The target is a VOC (vicinal oxygen chelate) family protein from a bacterium of the Terrabacteria group. Its site is an exposed β-strand, together with the loops at either end and side chains from a neighbouring strand and helix. The binder is an 88-residue minibinder.

Target sequence: MIGLGNNVHVFAKPHRREAMRHLFEDLLQCGPVVTIEHPGMAEPMLIVRFPEGGSLSIEFTPDASDSEEPRLATWLELRTQEPITAIDALRSARIREVKHPGHPFYFMAPGGLVFTIVSATP

Starting binder sequence: SLGGSGSDEERRRALEREARRIVAELRAMGYEVTGEPDASMANDLDWPLDYARALAEKYVPTIRLEKSPDGRSSIVLKVTPAEEAARR

All structures and outcomes here come from computed predictions rather than measurements. In the starting model, the binder's second strand pairs with the backbone of target T35 and E37, while its second helix lies over target V34, I36, I47 and R49. Each mutant is made from and compared with the current lead, which at first is the starting binder.

P48V replaces a proline in the binder's second helix that has no steady contact with the target. In the prediction, the change seems to help. The valine packs against target V34, although the salt bridge from binder D46 to target R49 is lost. The added nonpolar contact probably contributes, and removing a proline may also steady the helix. P48V is carried forward.

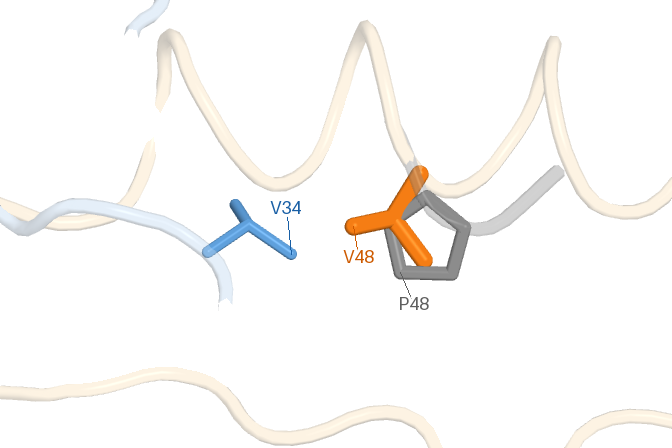
P48V beside target V34, with the old side chain in gray, the new one in orange and target residues in blue. Here and below, any dashes link polar atoms that lie close in one sampled model; the text counts only contacts that most of the models share.

W47T, in the same helix, removes a tryptophan that spans target V34, I36, I47 and R49. The binder carrying it is predicted to underperform the current lead. Threonine hydrogen-bonds to target R49, and binder D46 regains its salt bridge, but the broad packing is gone. These polar contacts apparently cannot make up for a large ring covering a mostly hydrophobic patch.

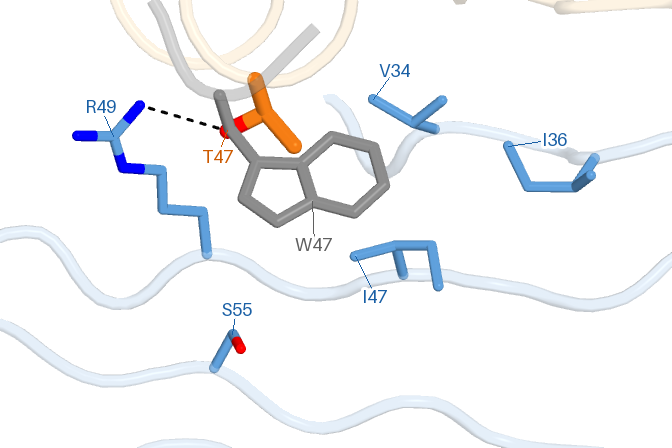
W47T with target V34, I36, I47, R49 and S55.

L77F lies in the binder's second strand, where leucine makes backbone hydrogen bonds with target T35 and E37 and rests against I36. Under L77F, predicted binding is far worse. The mutant cannot be placed on the target with confidence, so its contacts are unknown. A rigid phenyl ring may be too bulky to let the two strands meet.

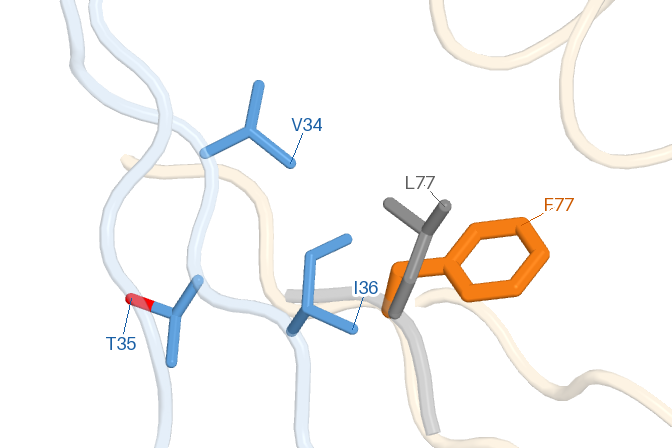
L77F with target V34, T35 and I36.

R72E reverses a charge in the second strand. The arginine touches target R21 and E25, which puts two positive charges close together. Think of R72E as a large downgrade to predicted binding. No reliable bound arrangement emerges. Relieving the repulsion with target R21 looks attractive on paper, but glutamate may simply meet a new repulsion from target E25.

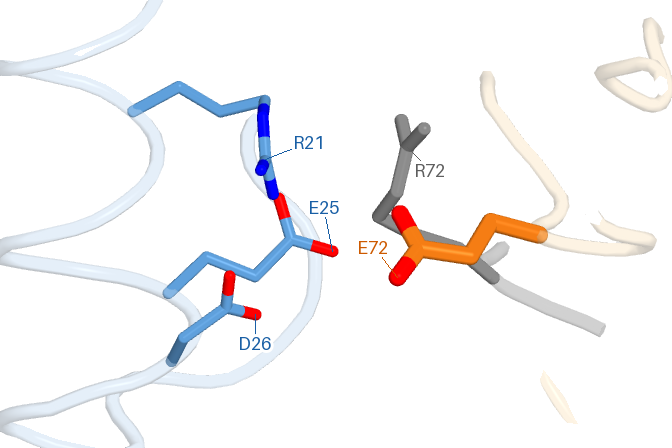
R72E with target R21, E25 and D26.

L77V shortens the leucine that lies against target I36 and pairs with the backbone of T35 and E37. This change seems to help modelled binding. Valine keeps all of those contacts. Elsewhere, binder D46 recovers its salt bridge with target R49, and binder R72 stops packing against target R21. Valine is β-branched and favors strand geometry, so it may support the pairing while taking up less room. The current lead now carries P48V and L77V.

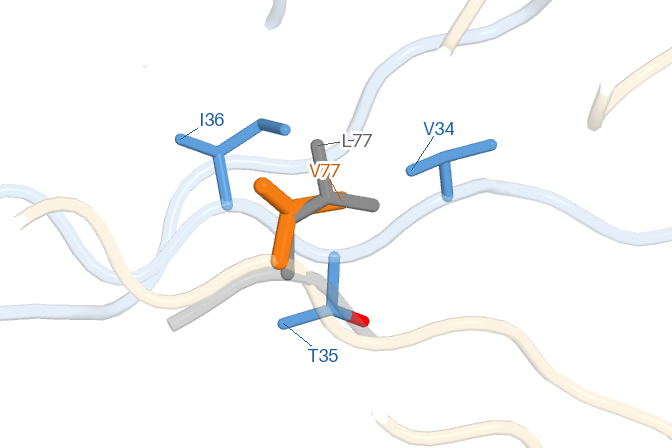
L77V with target V34, T35 and I36.

V77W puts tryptophan in place of that valine, which contacts target T35, I36 and E37. This mutant is predicted to fall far short of the current lead. The model finds no dependable way to dock it. Taken with the phenylalanine result, this suggests that the space beside target I36 suits a compact aliphatic group and has no room for an aromatic ring.

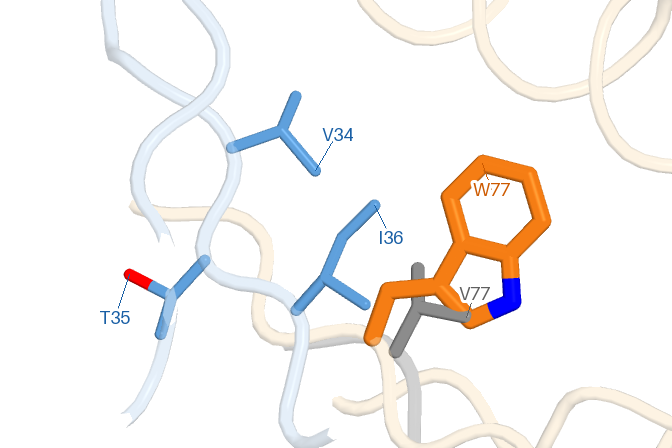
V77W with target V34, T35 and I36.

Y51I replaces a tyrosine of the second helix that leans on target I36. With this replacement, computed binding is worse. Isoleucine makes no lasting target contact. Binder W47 picks up target V34, but binder V48 loses it, binder V79 loses target P39, and the binder's D46 salt bridge breaks. The shorter side chain probably cannot reach across to the target, and the helix may settle differently without that support.

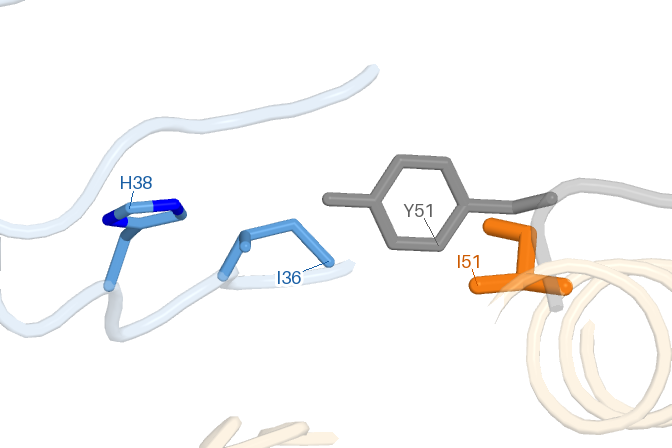
Y51I with target I36 and H38.

V79P alters a second-strand residue that shares a backbone hydrogen bond with target E37 and touches H38 and P39. It amounts to a downgrade in predicted binding. Proline packs against target I36 and H38, but the bond to E37 and the contact with P39 disappear. Proline has no amide hydrogen to donate, which likely cuts the strand pairing short.

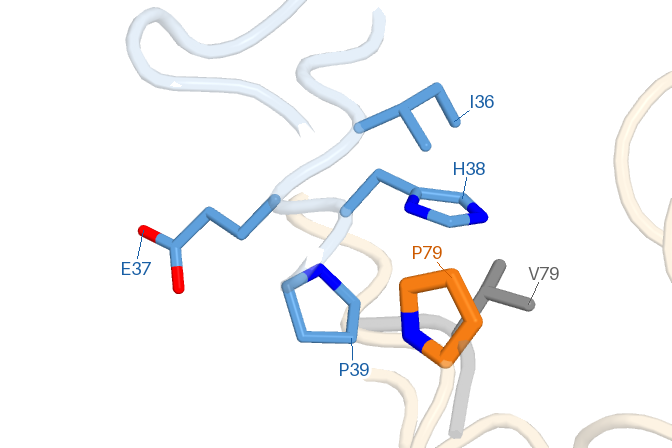
V79P with target I36, E37, H38 and P39.

I75D introduces an acid into the second strand, where isoleucine covers target V34 and pairs with the backbone of T35. The change seems to hurt predicted binding badly. The complex is too uncertain for contacts to be read. A plausible cause is that aspartate gives up the hydrophobic packing and brings a charge against a nonpolar surface.

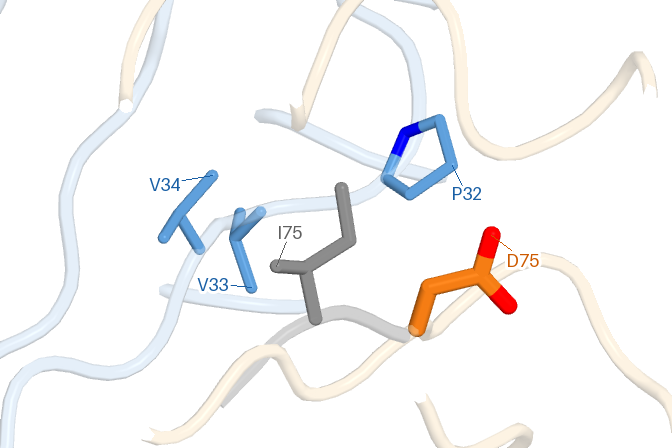
I75D laid onto the current lead's pose, with target P32, V33 and V34.

S40M lengthens a serine in the second helix that only grazes target P32. The binder carrying S40M roughly matches the current lead in predicted binding. Methionine does pack against target P32, but the gain may be too small to outweigh the cost of ordering a flexible side chain. The serine stays.

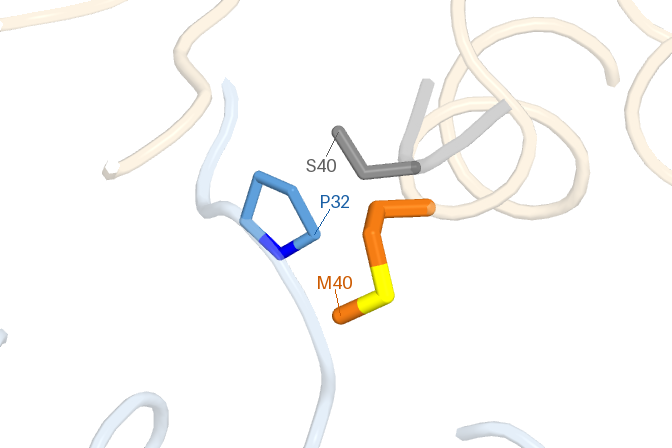
S40M with target P32.

R72E is now made in the lead that carries V77. Here the arginine is still near target R21 and forms salt bridges with target E25 and D26. Under R72E, modelled binding is worse. Both bridges are lost, the glutamate sits near the like charge of target E25, and binder D46 loses its bridge to target R49. The results in both backgrounds suggest that the target's acidic residues matter more at this position than its nearby arginine.

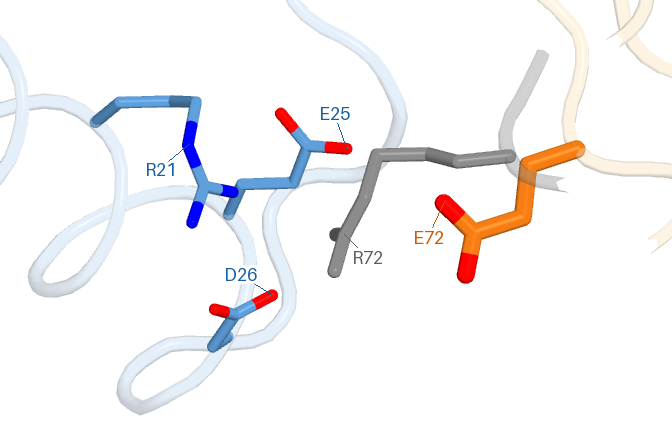
R72E with target R21, E25 and D26.

K78Y exchanges a second-strand lysine that lies along target E37 for tyrosine. Count it as a major downgrade to expected binding. Tyrosine also packs against target E37, so the contacts do not explain the drop. Losing a positive charge near that glutamate is one possibility, although the lysine makes no salt bridge with it in the model.

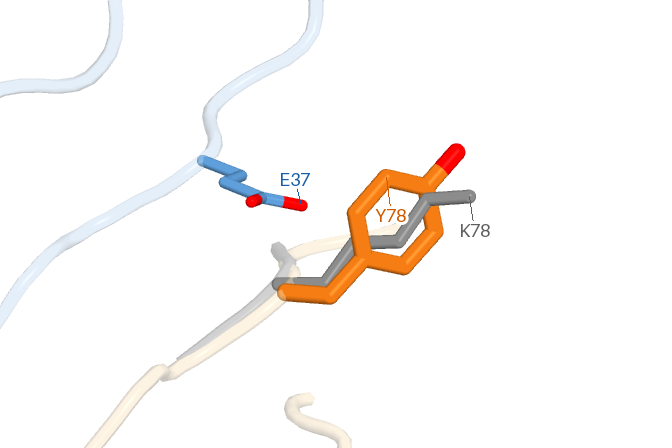
K78Y with target E37.

I75L swaps in an isomer of the isoleucine that touches target V34 and hydrogen-bonds to the backbone of T35. The change seems to do next to nothing to predicted binding. Leucine preserves both interactions and also reaches target P32. Hydrophobic bulk appears to count for more here than the exact branching. The current lead keeps I75.

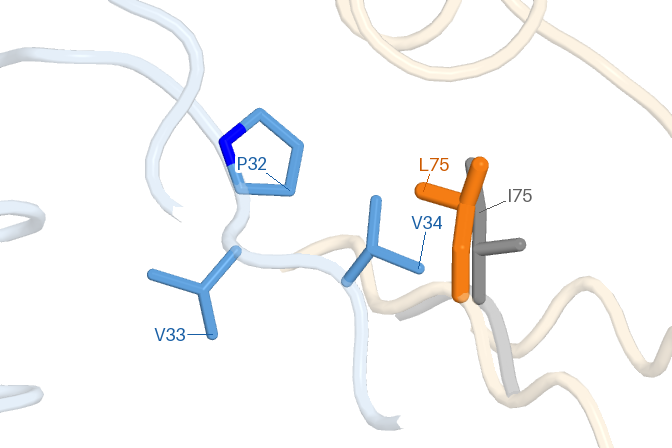
I75L with target P32, V33 and V34.

W47S takes away the helix tryptophan, which in the current lead rests on target I36, I47 and R49. The resulting binder is predicted to underperform the lead by a wide margin. Serine touches target R49 and hydrogen-bonds to it, but reaches neither isoleucine. As with threonine, a small polar side chain seems a poor trade for coverage of the hydrophobic patch.

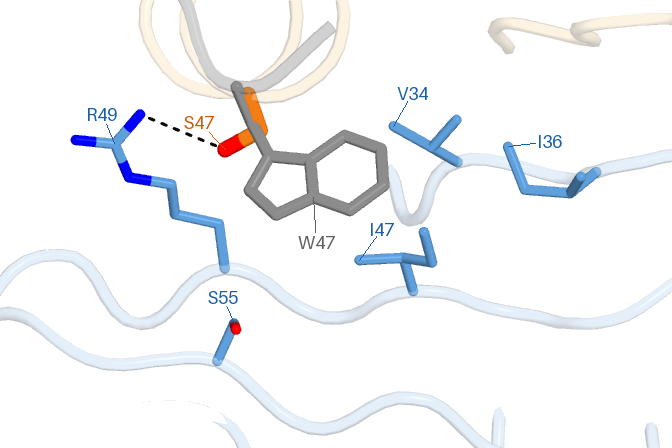
W47S with target V34, I36, I47, R49 and S55.

I75S places serine where isoleucine packs against target V34 and pairs with T35. Under this replacement, binding is expected to be far worse. The prediction settles on no trustworthy complex. Since serine is uncharged, the charge of aspartate is unlikely to be the whole story at this position. Both residues remove nonpolar bulk, and both favor a strand less than isoleucine does.

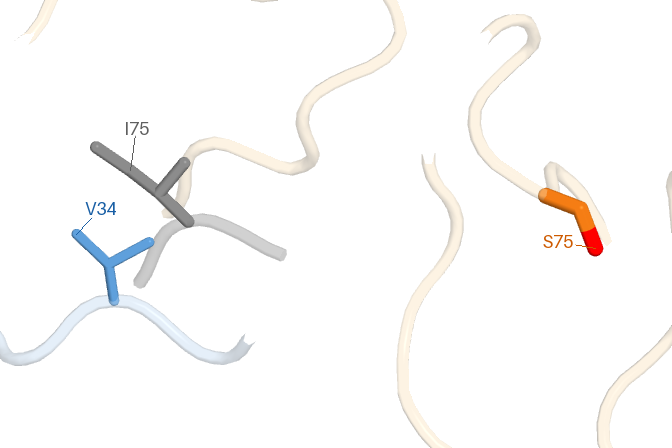
I75S laid onto the current lead's pose, with target V34.

D44A trims an aspartate in the second helix that presses against target V34. Think of D44A as a large upgrade to predicted binding. Alanine only brushes target P32, V34 and R49, while binder W47 regains contact with target V34. The benefit probably comes from what is removed: a carboxylate is costly to strip of water against a hydrophobic side chain. Alanine also favors helices and may let this one sit more snugly. D44A joins P48V and L77V in the current lead.

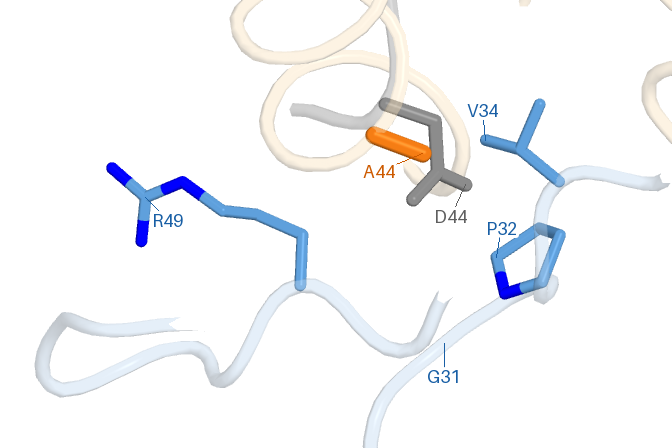
D44A with target G31, P32, V34 and R49.

S73I enlarges a second-strand serine that makes only glancing contact with target P32. The mutant is about level with the current lead in computed binding. The new isoleucine and binder I75 both pack against target P32, while binder S40 loses its contact there. The binder may just be trading one way of touching this loop for another, and the replacement is not kept.

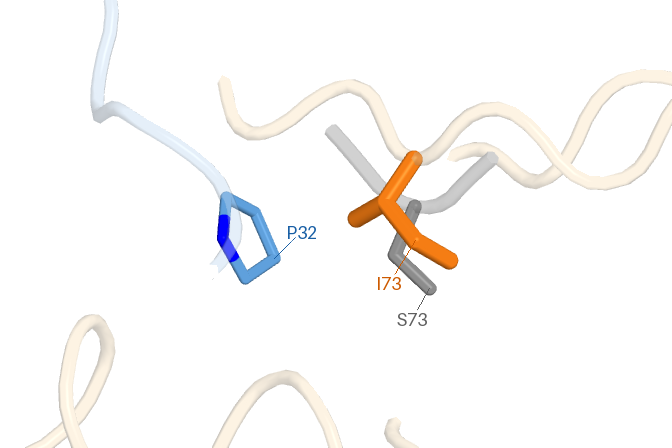
S73I with target P32.

A44L puts leucine in place of the helix alanine that skims target P32, V34 and R49. With A44L, predicted binding is worse. Leucine packs against target P32, V33 and V34, binder R72 gains contact with target E25, and binder I75 adds a backbone hydrogen bond to target V33. The extra contacts do not account for the decline. The larger side chain may wedge the helix out of its preferred position.

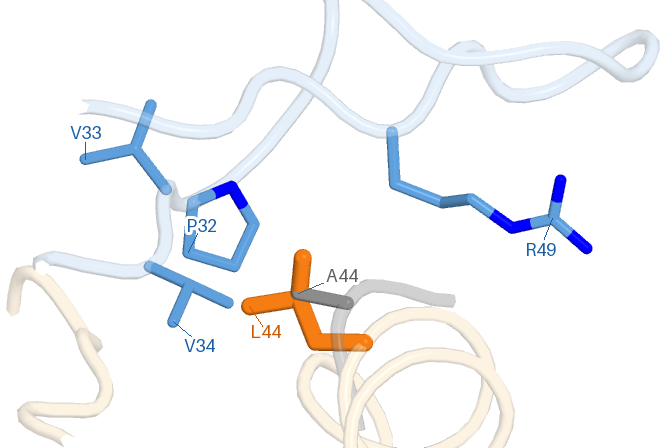
A44L with target P32, V33, V34 and R49.

V48M replaces the helix valine that sits against target V34. The change seems to hurt modelled binding severely. Methionine still touches target V34, and binder I75 gains target P32, so the contacts offer no clear cause. A long, flexible side chain may fit this spot less well than a compact one.

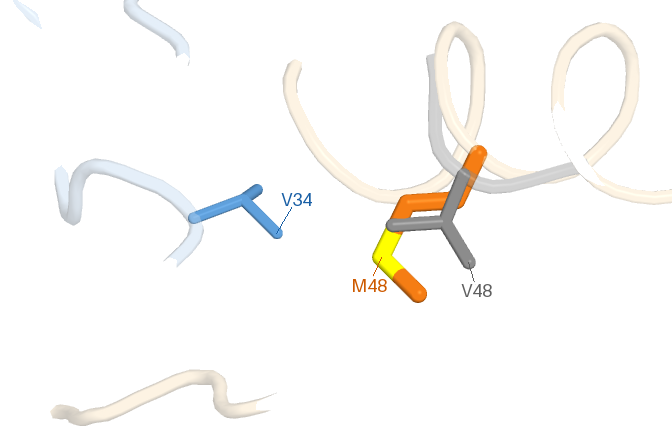
V48M with target V34.

The best design of the series carries D44A, P48V and L77V. It ranks far above the starting binder in predicted binding, and its interface is modelled with confidence.

Final binder sequence: SLGGSGSDEERRRALEREARRIVAELRAMGYEVTGEPDASMANALDWVLDYARALAEKYVPTIRLEKSPDGRSSIVVKVTPAEEAARR

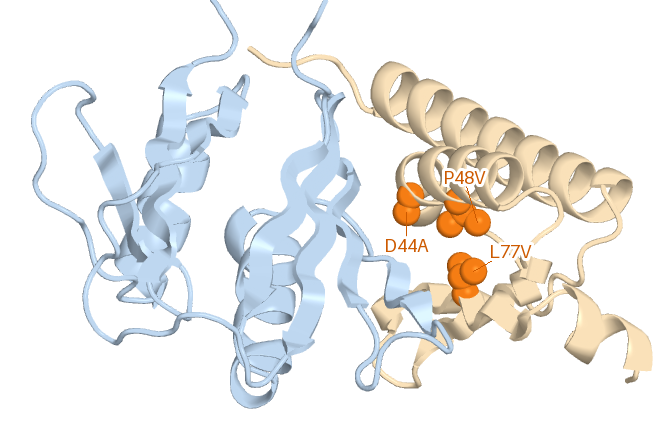
The whole final complex, with the target in pale blue, the binder in pale orange and the side chains that differ from the start as orange spheres.

Against this target, the predictions favor a binder that pairs a strand with target T35 and E37 through the backbone of positions 75, 77 and 79. Position 75 needs a hydrophobic side chain over target V34, with isoleucine and leucine about equal, and aspartate and serine strongly disfavored. Position 77 does best with valine beside target I36 and very poorly with the aromatics tried. Position 79 should keep its amide hydrogen, which argues against proline. On the same strand, arginine is preferred to glutamate at 72, near target E25 and D26, and lysine to tyrosine at 78, beside target E37.

On the binder's helix, the predictions favor large aromatics where there is a surface to cover: W47 across target V34, I36, I47 and R49, and Y51 against target I36. Close to target V34 they favor small nonpolar residues, with alanine at 44 rather than aspartate or leucine, and valine at 48 rather than proline or methionine. Binder N43 and D46 add polar contacts around target R49, though neither is varied here. Extra hydrophobic bulk at binder 40 or 73, facing target P32, brings no clear predicted gain, so an added contact is not in itself a reason to keep a replacement.